Side-chain edits in a minibinder against a DinB family protein

The binder covers a largely nonpolar surface on a DinB family protein from Bacteroidota, formed by the target's C-terminal helix, part of a helix near its N-terminus and a nearby loop. The binder itself has 86 residues and three helices.

Target sequence: MNSKIDIHTEKIIESYDVHTSLFSKIIEGIIERDLHHFIPGSNQIPWLIGSQVQLRYEAASWMGINKKQKAEALFRNNKEVQHDITYPSVTSFNEDWKRISPILRNAILELDDEDLFTYSEKEPGKRGTFYDLLSHIIQRETNCIAMITLWRGILT

Starting design: MDEFERELARNARVFARVFLDLFDEFEKFLNKLLKKAKKDGDSPSSKEFLESLLKRIEKFRSIAEKLKKKGDYEDFVDFYFSILNP

Co-folded model of the target and the binder:
Amino acid sequence: MNSKIDIHTEKIIESYDVHTSLFSKIIEGIIERDLHHFIPGSNQIPWLIGSQVQLRYEAASWMGINKKQKAEALFRNNKEVQHDITYPSVTSFNEDWKRISPILRNAILELDDEDLFTYSEKEPGKRGTFYDLLSHIIQRETNCIAMITLWRGILT
Amino acid sequence: MDEFERELARNARVFARVFLDLFDEFEKFLNKLLKKAKKDGDSPSSKEFLESLLKRIEKFRSIAEKLKKKGDYEDFVDFYFSILNP
């Protein structure tokens, strides 16, 4: 490992590691009975979970890592929750989460300032840097973890 | 203070802000359910259950406001265990 890890990379990784652990632990505690028993639009929880898994796979894809979660087709292009289908199990999502998380982590650790702060856009207002993308992903993860935690706390 | 610990504390305050925003959405949702239960003539126990969920949200809100003001890693962990094991 390069002894000069970028400070911005370190900040991303610290939140990333917290989220990696919390997300897995929180979704492992979900009981299928609770998902469907009392929540109108019962697919909200699996959709939130799969969307977070999708975001990590998409970040990896931007870095040239061509891997997809098993249910990629249900989440690509920012698809909204679909109420007439059966999403994969929480266990299936957690397997994909555990698979991509160390892979993406190692890729992030290898970034330097040029990698993080190079724009890939010619049209204003569209996208920022890769640092902005990763920061947005971290923020989305915080929101998702909080939402799932609240659903669990209310229903138990 | 360790840089890792500072980042965890920053996460705790961000989580608290997110929770406070989410409580409004959940209260709106539960109130819709309560109105429907009253309209449909559901049992008093069903209405009592929904009202208890609204009270639980208010308890969580109080905890999250404290976390937002002084959150660190231990406060964050305590908050999560408080919600997950009410």

All structures and outcomes here are computational predictions, with nothing measured in an assay. Each variant is made from the working design, the best so far, and compared with it. Edits are always in the binder.

The first variant changes isoleucine 57 to threonine, in helix 2, and is a poorer predicted binder. Ile57 packs against target Ile154, whereas the variant has no reliable modelled pose. A smaller, more polar side chain probably makes a worse partner for that nonpolar residue.

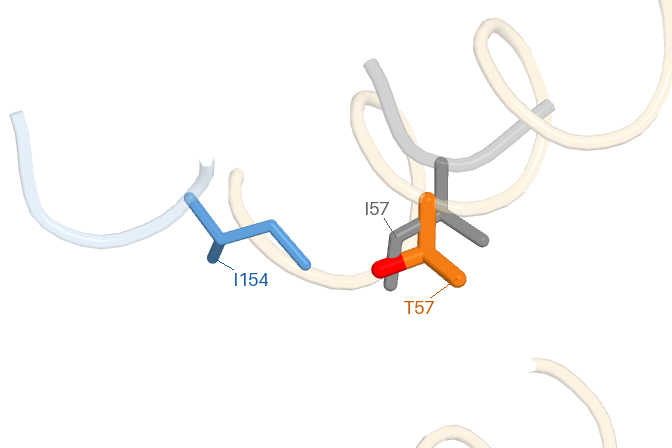
Isoleucine 57 to threonine beside target Ile154, with the old side chain gray, the new one orange and the target blue. The close-ups each come from a single predicted structure, whose polar contacts are dashed; the text counts only contacts that most of the models share.

Changing tyrosine 80 to methionine, in helix 3, weakens the modelled interaction. Tyr80 rests on target Thr149, and without it the binder cannot be placed confidently. A flexible chain may be an inadequate substitute for a flat ring here.

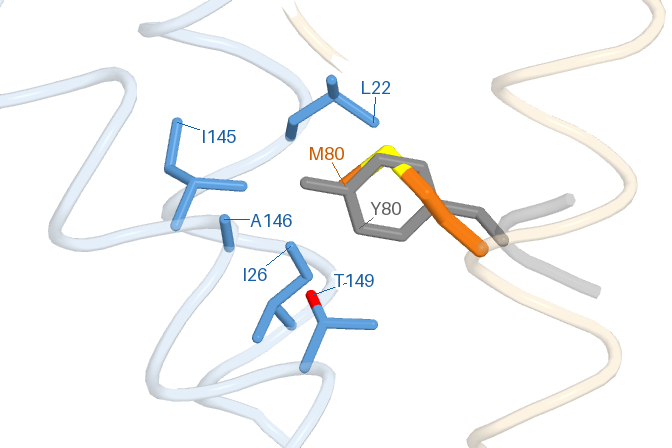
Tyrosine 80 to methionine, with target Leu22, Ile26, Ile145, Ala146 and Thr149.

The next variant combines leucine 53 to alanine with tyrosine 80 to phenylalanine, and is a much better predicted binder. Phe80 keeps the ring's contact with target Thr149 and adds target Leu22, a nonpolar neighbor that plausibly suits a ring without a hydroxyl. In helix 2, Ala53 only grazes target Ile154, on which Leu53 packed. Binder Phe60 now reaches Ile154 and binder Phe49 meets target Leu155, although binder Phe26 loses Ile154 and binder Arg56 loses some hydrogen bonds. Neither edit can be credited alone, and both enter the working design.

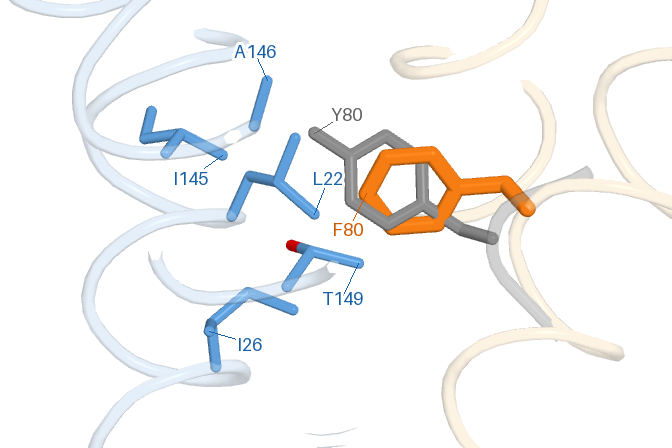
Tyrosine 80 to phenylalanine, with target Leu22, Ile26, Ile145, Ala146 and Thr149.

For phenylalanine 26 to tyrosine with serine 45 to glutamate, the predicted effect is strongly negative. No dependable pose emerges. Phe26, in helix 1, lies against target Met147, Leu150, Trp151 and Leu155, while Ser45 has no steady contact. Burying a hydroxyl in that nonpolar patch is the likelier cause, though the glutamate may contribute.

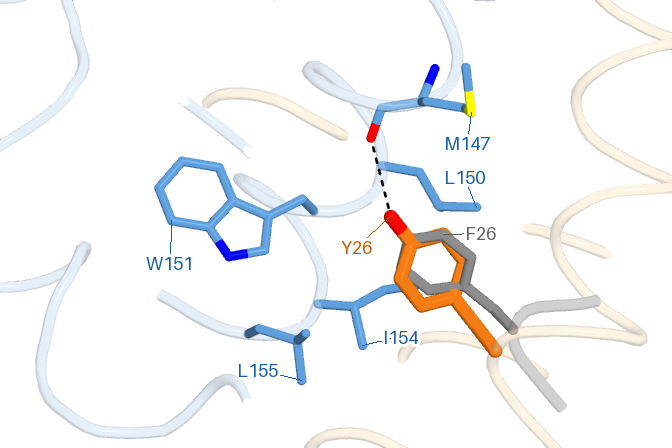
Phenylalanine 26 to tyrosine, with target Met147, Leu150, Trp151, Ile154 and Leu155.

Phenylalanine 19 to asparagine, together with leucine 33 to isoleucine, makes the modelled interaction much weaker and leaves the pose uncertain. In helix 1, Phe19 covers target Ala146 and Thr149, and Leu33 touches target Phe38. Replacing a broad ring with a small polar amide is the more drastic edit, but the effects are not separated.

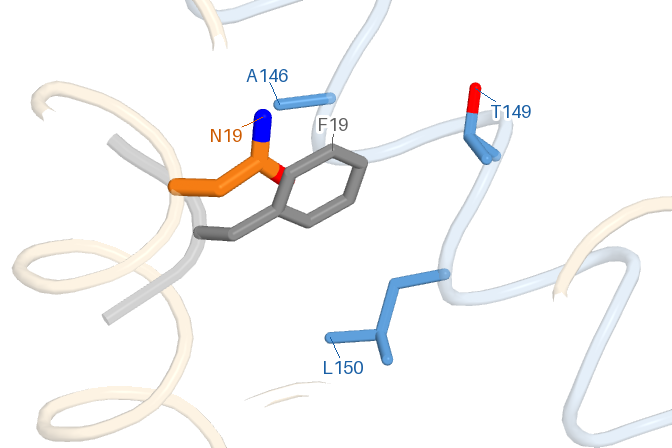
Phenylalanine 19 to asparagine, with target Ala146, Thr149 and Leu150.

Leucine 22 to tyrosine, also in helix 1, gives a far poorer predicted binder. The leucine packs on target Ala146 and Met147. Tyrosine keeps Met147 and forms a hydrogen bond to target Asn143, but leaves Ala146. Other contacts rearrange, and binder Asn11 loses its hydrogen bond to target Ser15. The bulky ring may shift the helix at a cost that its new bond does not repay.

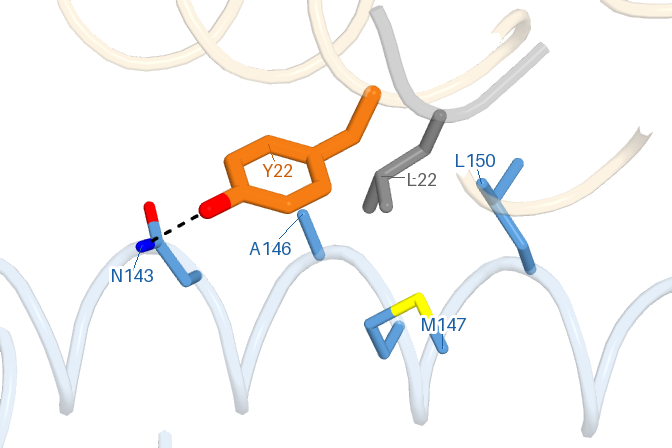
Leucine 22 to tyrosine, with target Asn143, Ala146, Met147 and Leu150.

When leucine 22 to isoleucine is paired with leucine 84 to aspartate, the predicted effect is negative. Ile22 retains the leucine's partners and adds target Leu150. In helix 3, Asp84 forms a salt bridge with target Arg152 but gives up the packing of Leu84 on target Ile26, Thr149 and Arg152. The bond from binder Asn11 to target Ser15 again disappears. An ion pair may not make up for lost nonpolar contact, though either edit could be responsible.

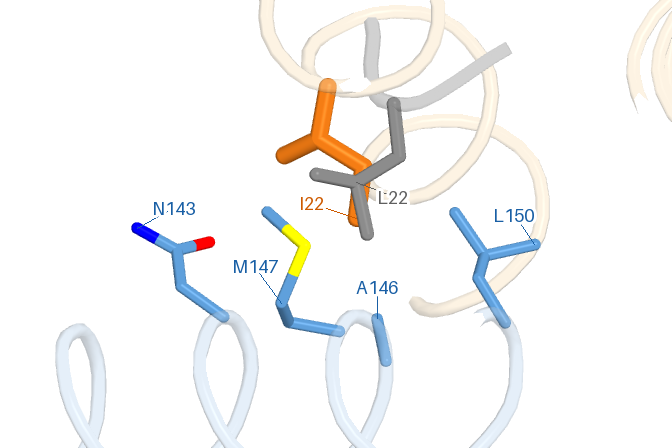
Leucine 22 to isoleucine, with target Asn143, Ala146, Met147 and Leu150.

A variant carrying phenylalanine 19 to methionine and isoleucine 83 to valine is a much poorer predicted binder. Phe19 and Ile83 both press on target Thr149, from helices 1 and 3, and the variant lacks a trustworthy pose. Both replacements are nonpolar but smaller, which suggests that size and shape matter around this threonine.

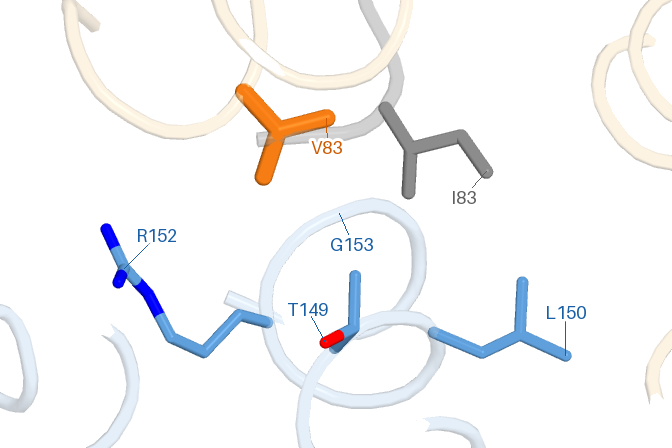
Isoleucine 83 to valine, laid onto the earlier design's pose, with target Thr149, Leu150, Arg152 and Gly153.

With phenylalanine 26 to lysine and phenylalanine 60 to glycine, the modelled interaction weakens sharply. The binding position is again unresolved. Lysine brings a charge to the nonpolar patch around target Leu150, while glycine removes the ring that packs on target Ile154 and may loosen helix 2. Either could explain the result.

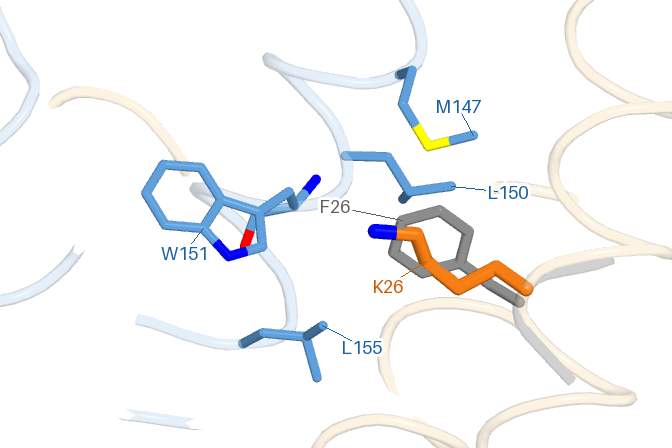
Phenylalanine 26 to lysine, laid onto the earlier design's pose, with target Met147, Leu150, Trp151 and Leu155.

Glutamate 7 to proline with valine 18 to proline has a large negative predicted effect. Glu7 hardly meets the target, whereas binder Val18 sits against target Thr142, Asn143 and Ala146. The variant settles into no clear pose, probably because proline cannot donate a backbone hydrogen bond and disrupts helix 1.

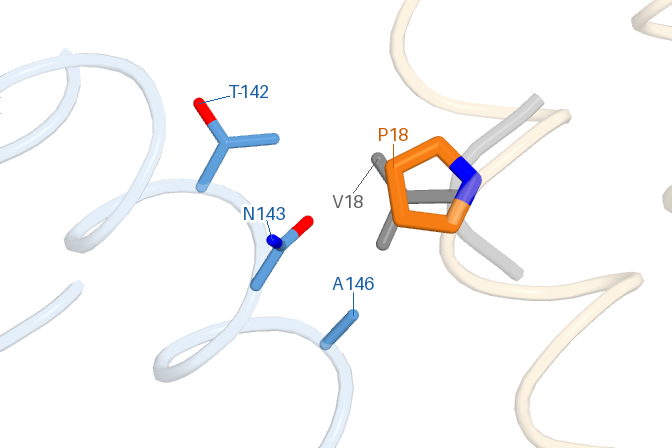
Valine 18 to proline, with target Thr142, Asn143 and Ala146.

Combining asparagine 11 to glutamine with phenylalanine 15 to aspartate yields a far poorer predicted binder, with no reliable placement. In helix 1, Asn11 hydrogen-bonds to target Ser15, and Phe15 lies among target His19, Leu22, Thr142 and Ile145. A short, charged side chain is unlikely to fill the ring's place, and the longer amide may also misalign the bond.

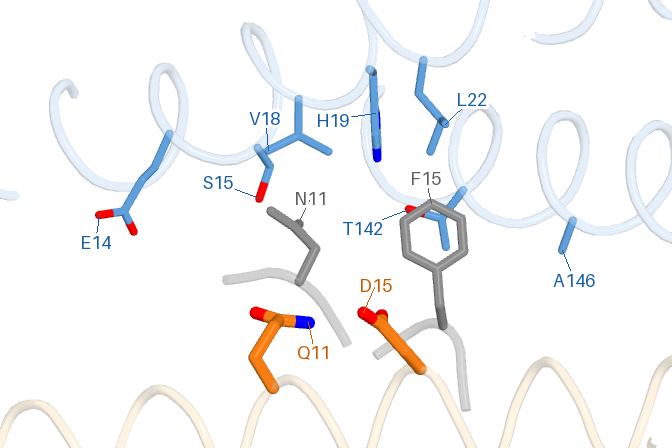
Phenylalanine 15 to aspartate and asparagine 11 to glutamine, laid onto the earlier design's pose, with target Glu14, Ser15, Val18, His19, Leu22, Thr142 and Ala146.

Phenylalanine 19 to alanine, on its own, greatly weakens the modelled interaction. The ring over target Ala146 and Thr149 is gone, and the pose becomes uncertain. This isolates the position and agrees with the asparagine and methionine variants: these small target residues appear to leave room that a large ring fills.

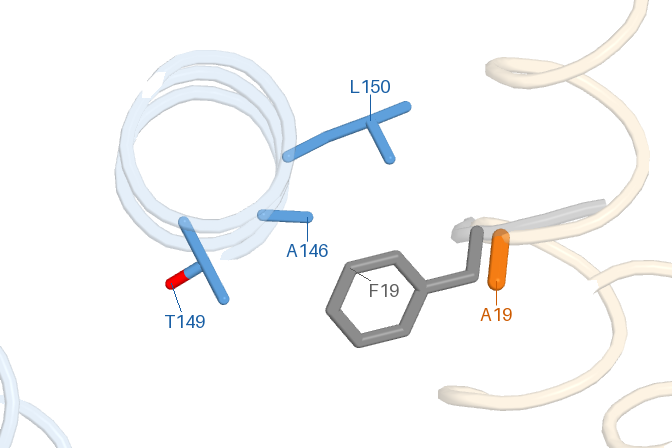
Phenylalanine 19 to alanine, laid onto the earlier design's pose, with target Ala146, Thr149 and Leu150.

For glutamate 25 to glutamine with arginine 56 to lysine, the predicted effect is strongly positive. In helix 1, position 25 trades a faint contact with target Met147 for one with target Pro40. In helix 2, Arg56 hydrogen-bonds to the backbone of target Ile154, while Lys56 only brushes target Gly153 and Ile154. Binder Phe26 and Phe29 gain packing on Pro40, but the contacts do not readily explain so large a change. Both edits join the working design.

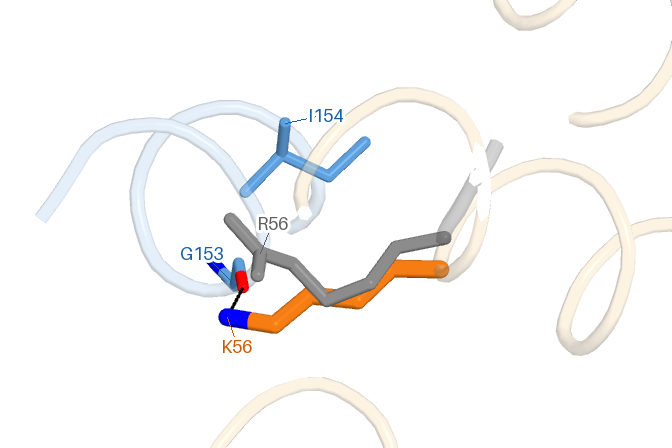
Arginine 56 to lysine, with target Gly153 and Ile154.

Changing alanine 53 to serine leaves predicted binding about the same. Where alanine grazes target Ile154, serine forms a hydrogen bond to its backbone. The bond may merely offset the cost of taking the hydroxyl out of water, and alanine stays.

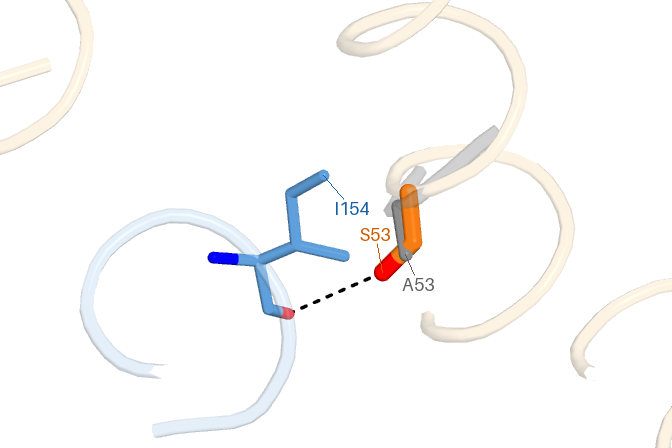
Alanine 53 to serine, with target Ile154.

Phenylalanine 23 to tryptophan, alongside lysine 56 to glutamine, makes the modelled interaction far weaker. No convincing pose remains. Phe23, in helix 1, packs on target Leu150, where a larger ring may not fit. Glutamine also removes a positive charge near the end of the target's last helix, so the cause is ambiguous.

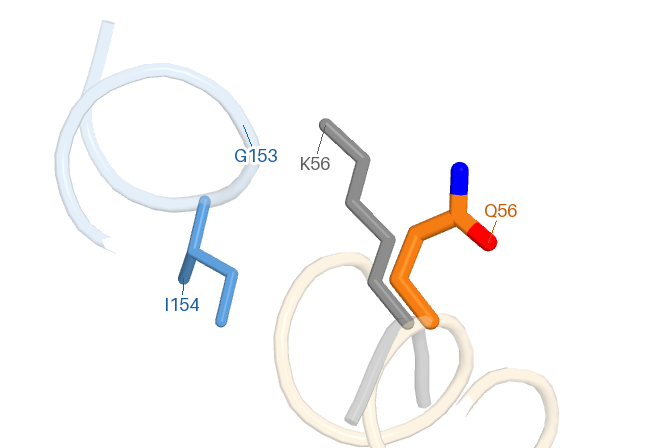
Lysine 56 to glutamine, laid onto the earlier design's pose, with target Gly153 and Ile154.

Phenylalanine 23 to leucine gives a better predicted binder. Leucine keeps the contact with target Leu150. Binder Phe19 gains that residue too, binder Phe15 exchanges target His19 for Ala146, and binder Phe26 moves from target Pro40 and Met147 to Ile154. The smaller side chain may let the surrounding rings settle more closely, and the edit is kept.

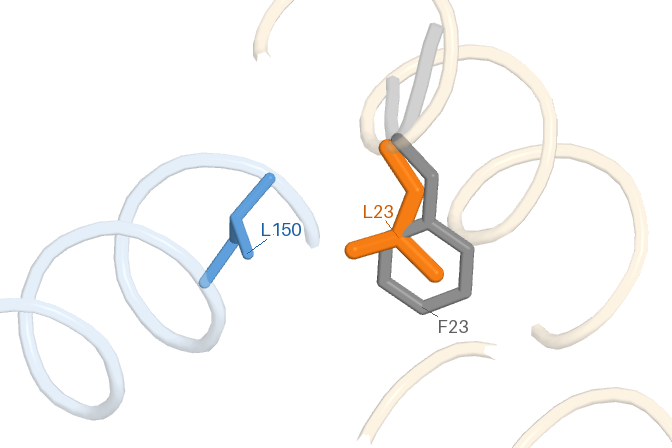
Phenylalanine 23 to leucine, with target Leu150.

The best design overall thus carries Leu23, Gln25, Ala53, Lys56 and Phe80. It is a much better predicted binder than the starting design, with a confidently modelled interface in which Lys56 now hydrogen-bonds to the backbone of target Gly153, Ile154 and Thr156.

Final design: MDEFERELARNARVFARVFLDLLDQFEKFLNKLLKKAKKDGDSPSSKEFLESALKKIEKFRSIAEKLKKKGDYEDFVDFFFSILNP

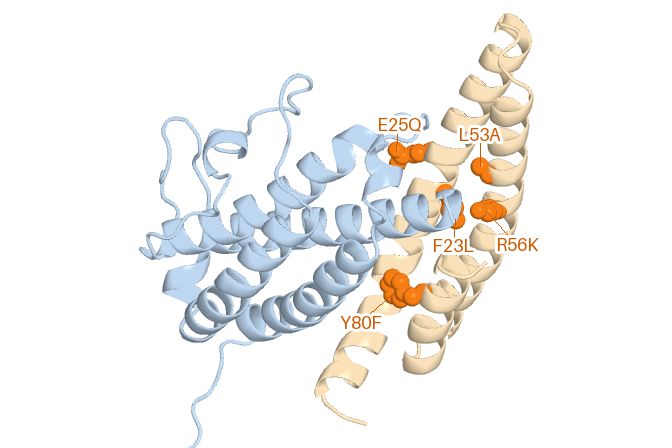
The whole final complex, with the target pale blue, the binder pale orange and side chains that differ from the start as orange spheres.

The predictions favor closely fitted nonpolar side chains along the target helix from Thr142 to Leu155. Single edits support binder Phe19 over target Ala146 and Thr149, binder Leu22 against target Ala146 and Met147, binder Leu23 on target Leu150, and binder Ile57 on target Ile154. Evidence mostly from paired edits favors phenylalanine at binder positions 15, 26, 60 and 80, along with Val18, Ile83 and Leu84, and a small residue at 53. Polar groups fit at the margins, with binder Asn11 at target Ser15 and binder Lys56 at the helix end. The predictions argue against shrinking the ring at binder position 19, extra bulk at 22 and probably 23, prolines in helix 1, and trading nonpolar packing for a hydrogen bond or salt bridge.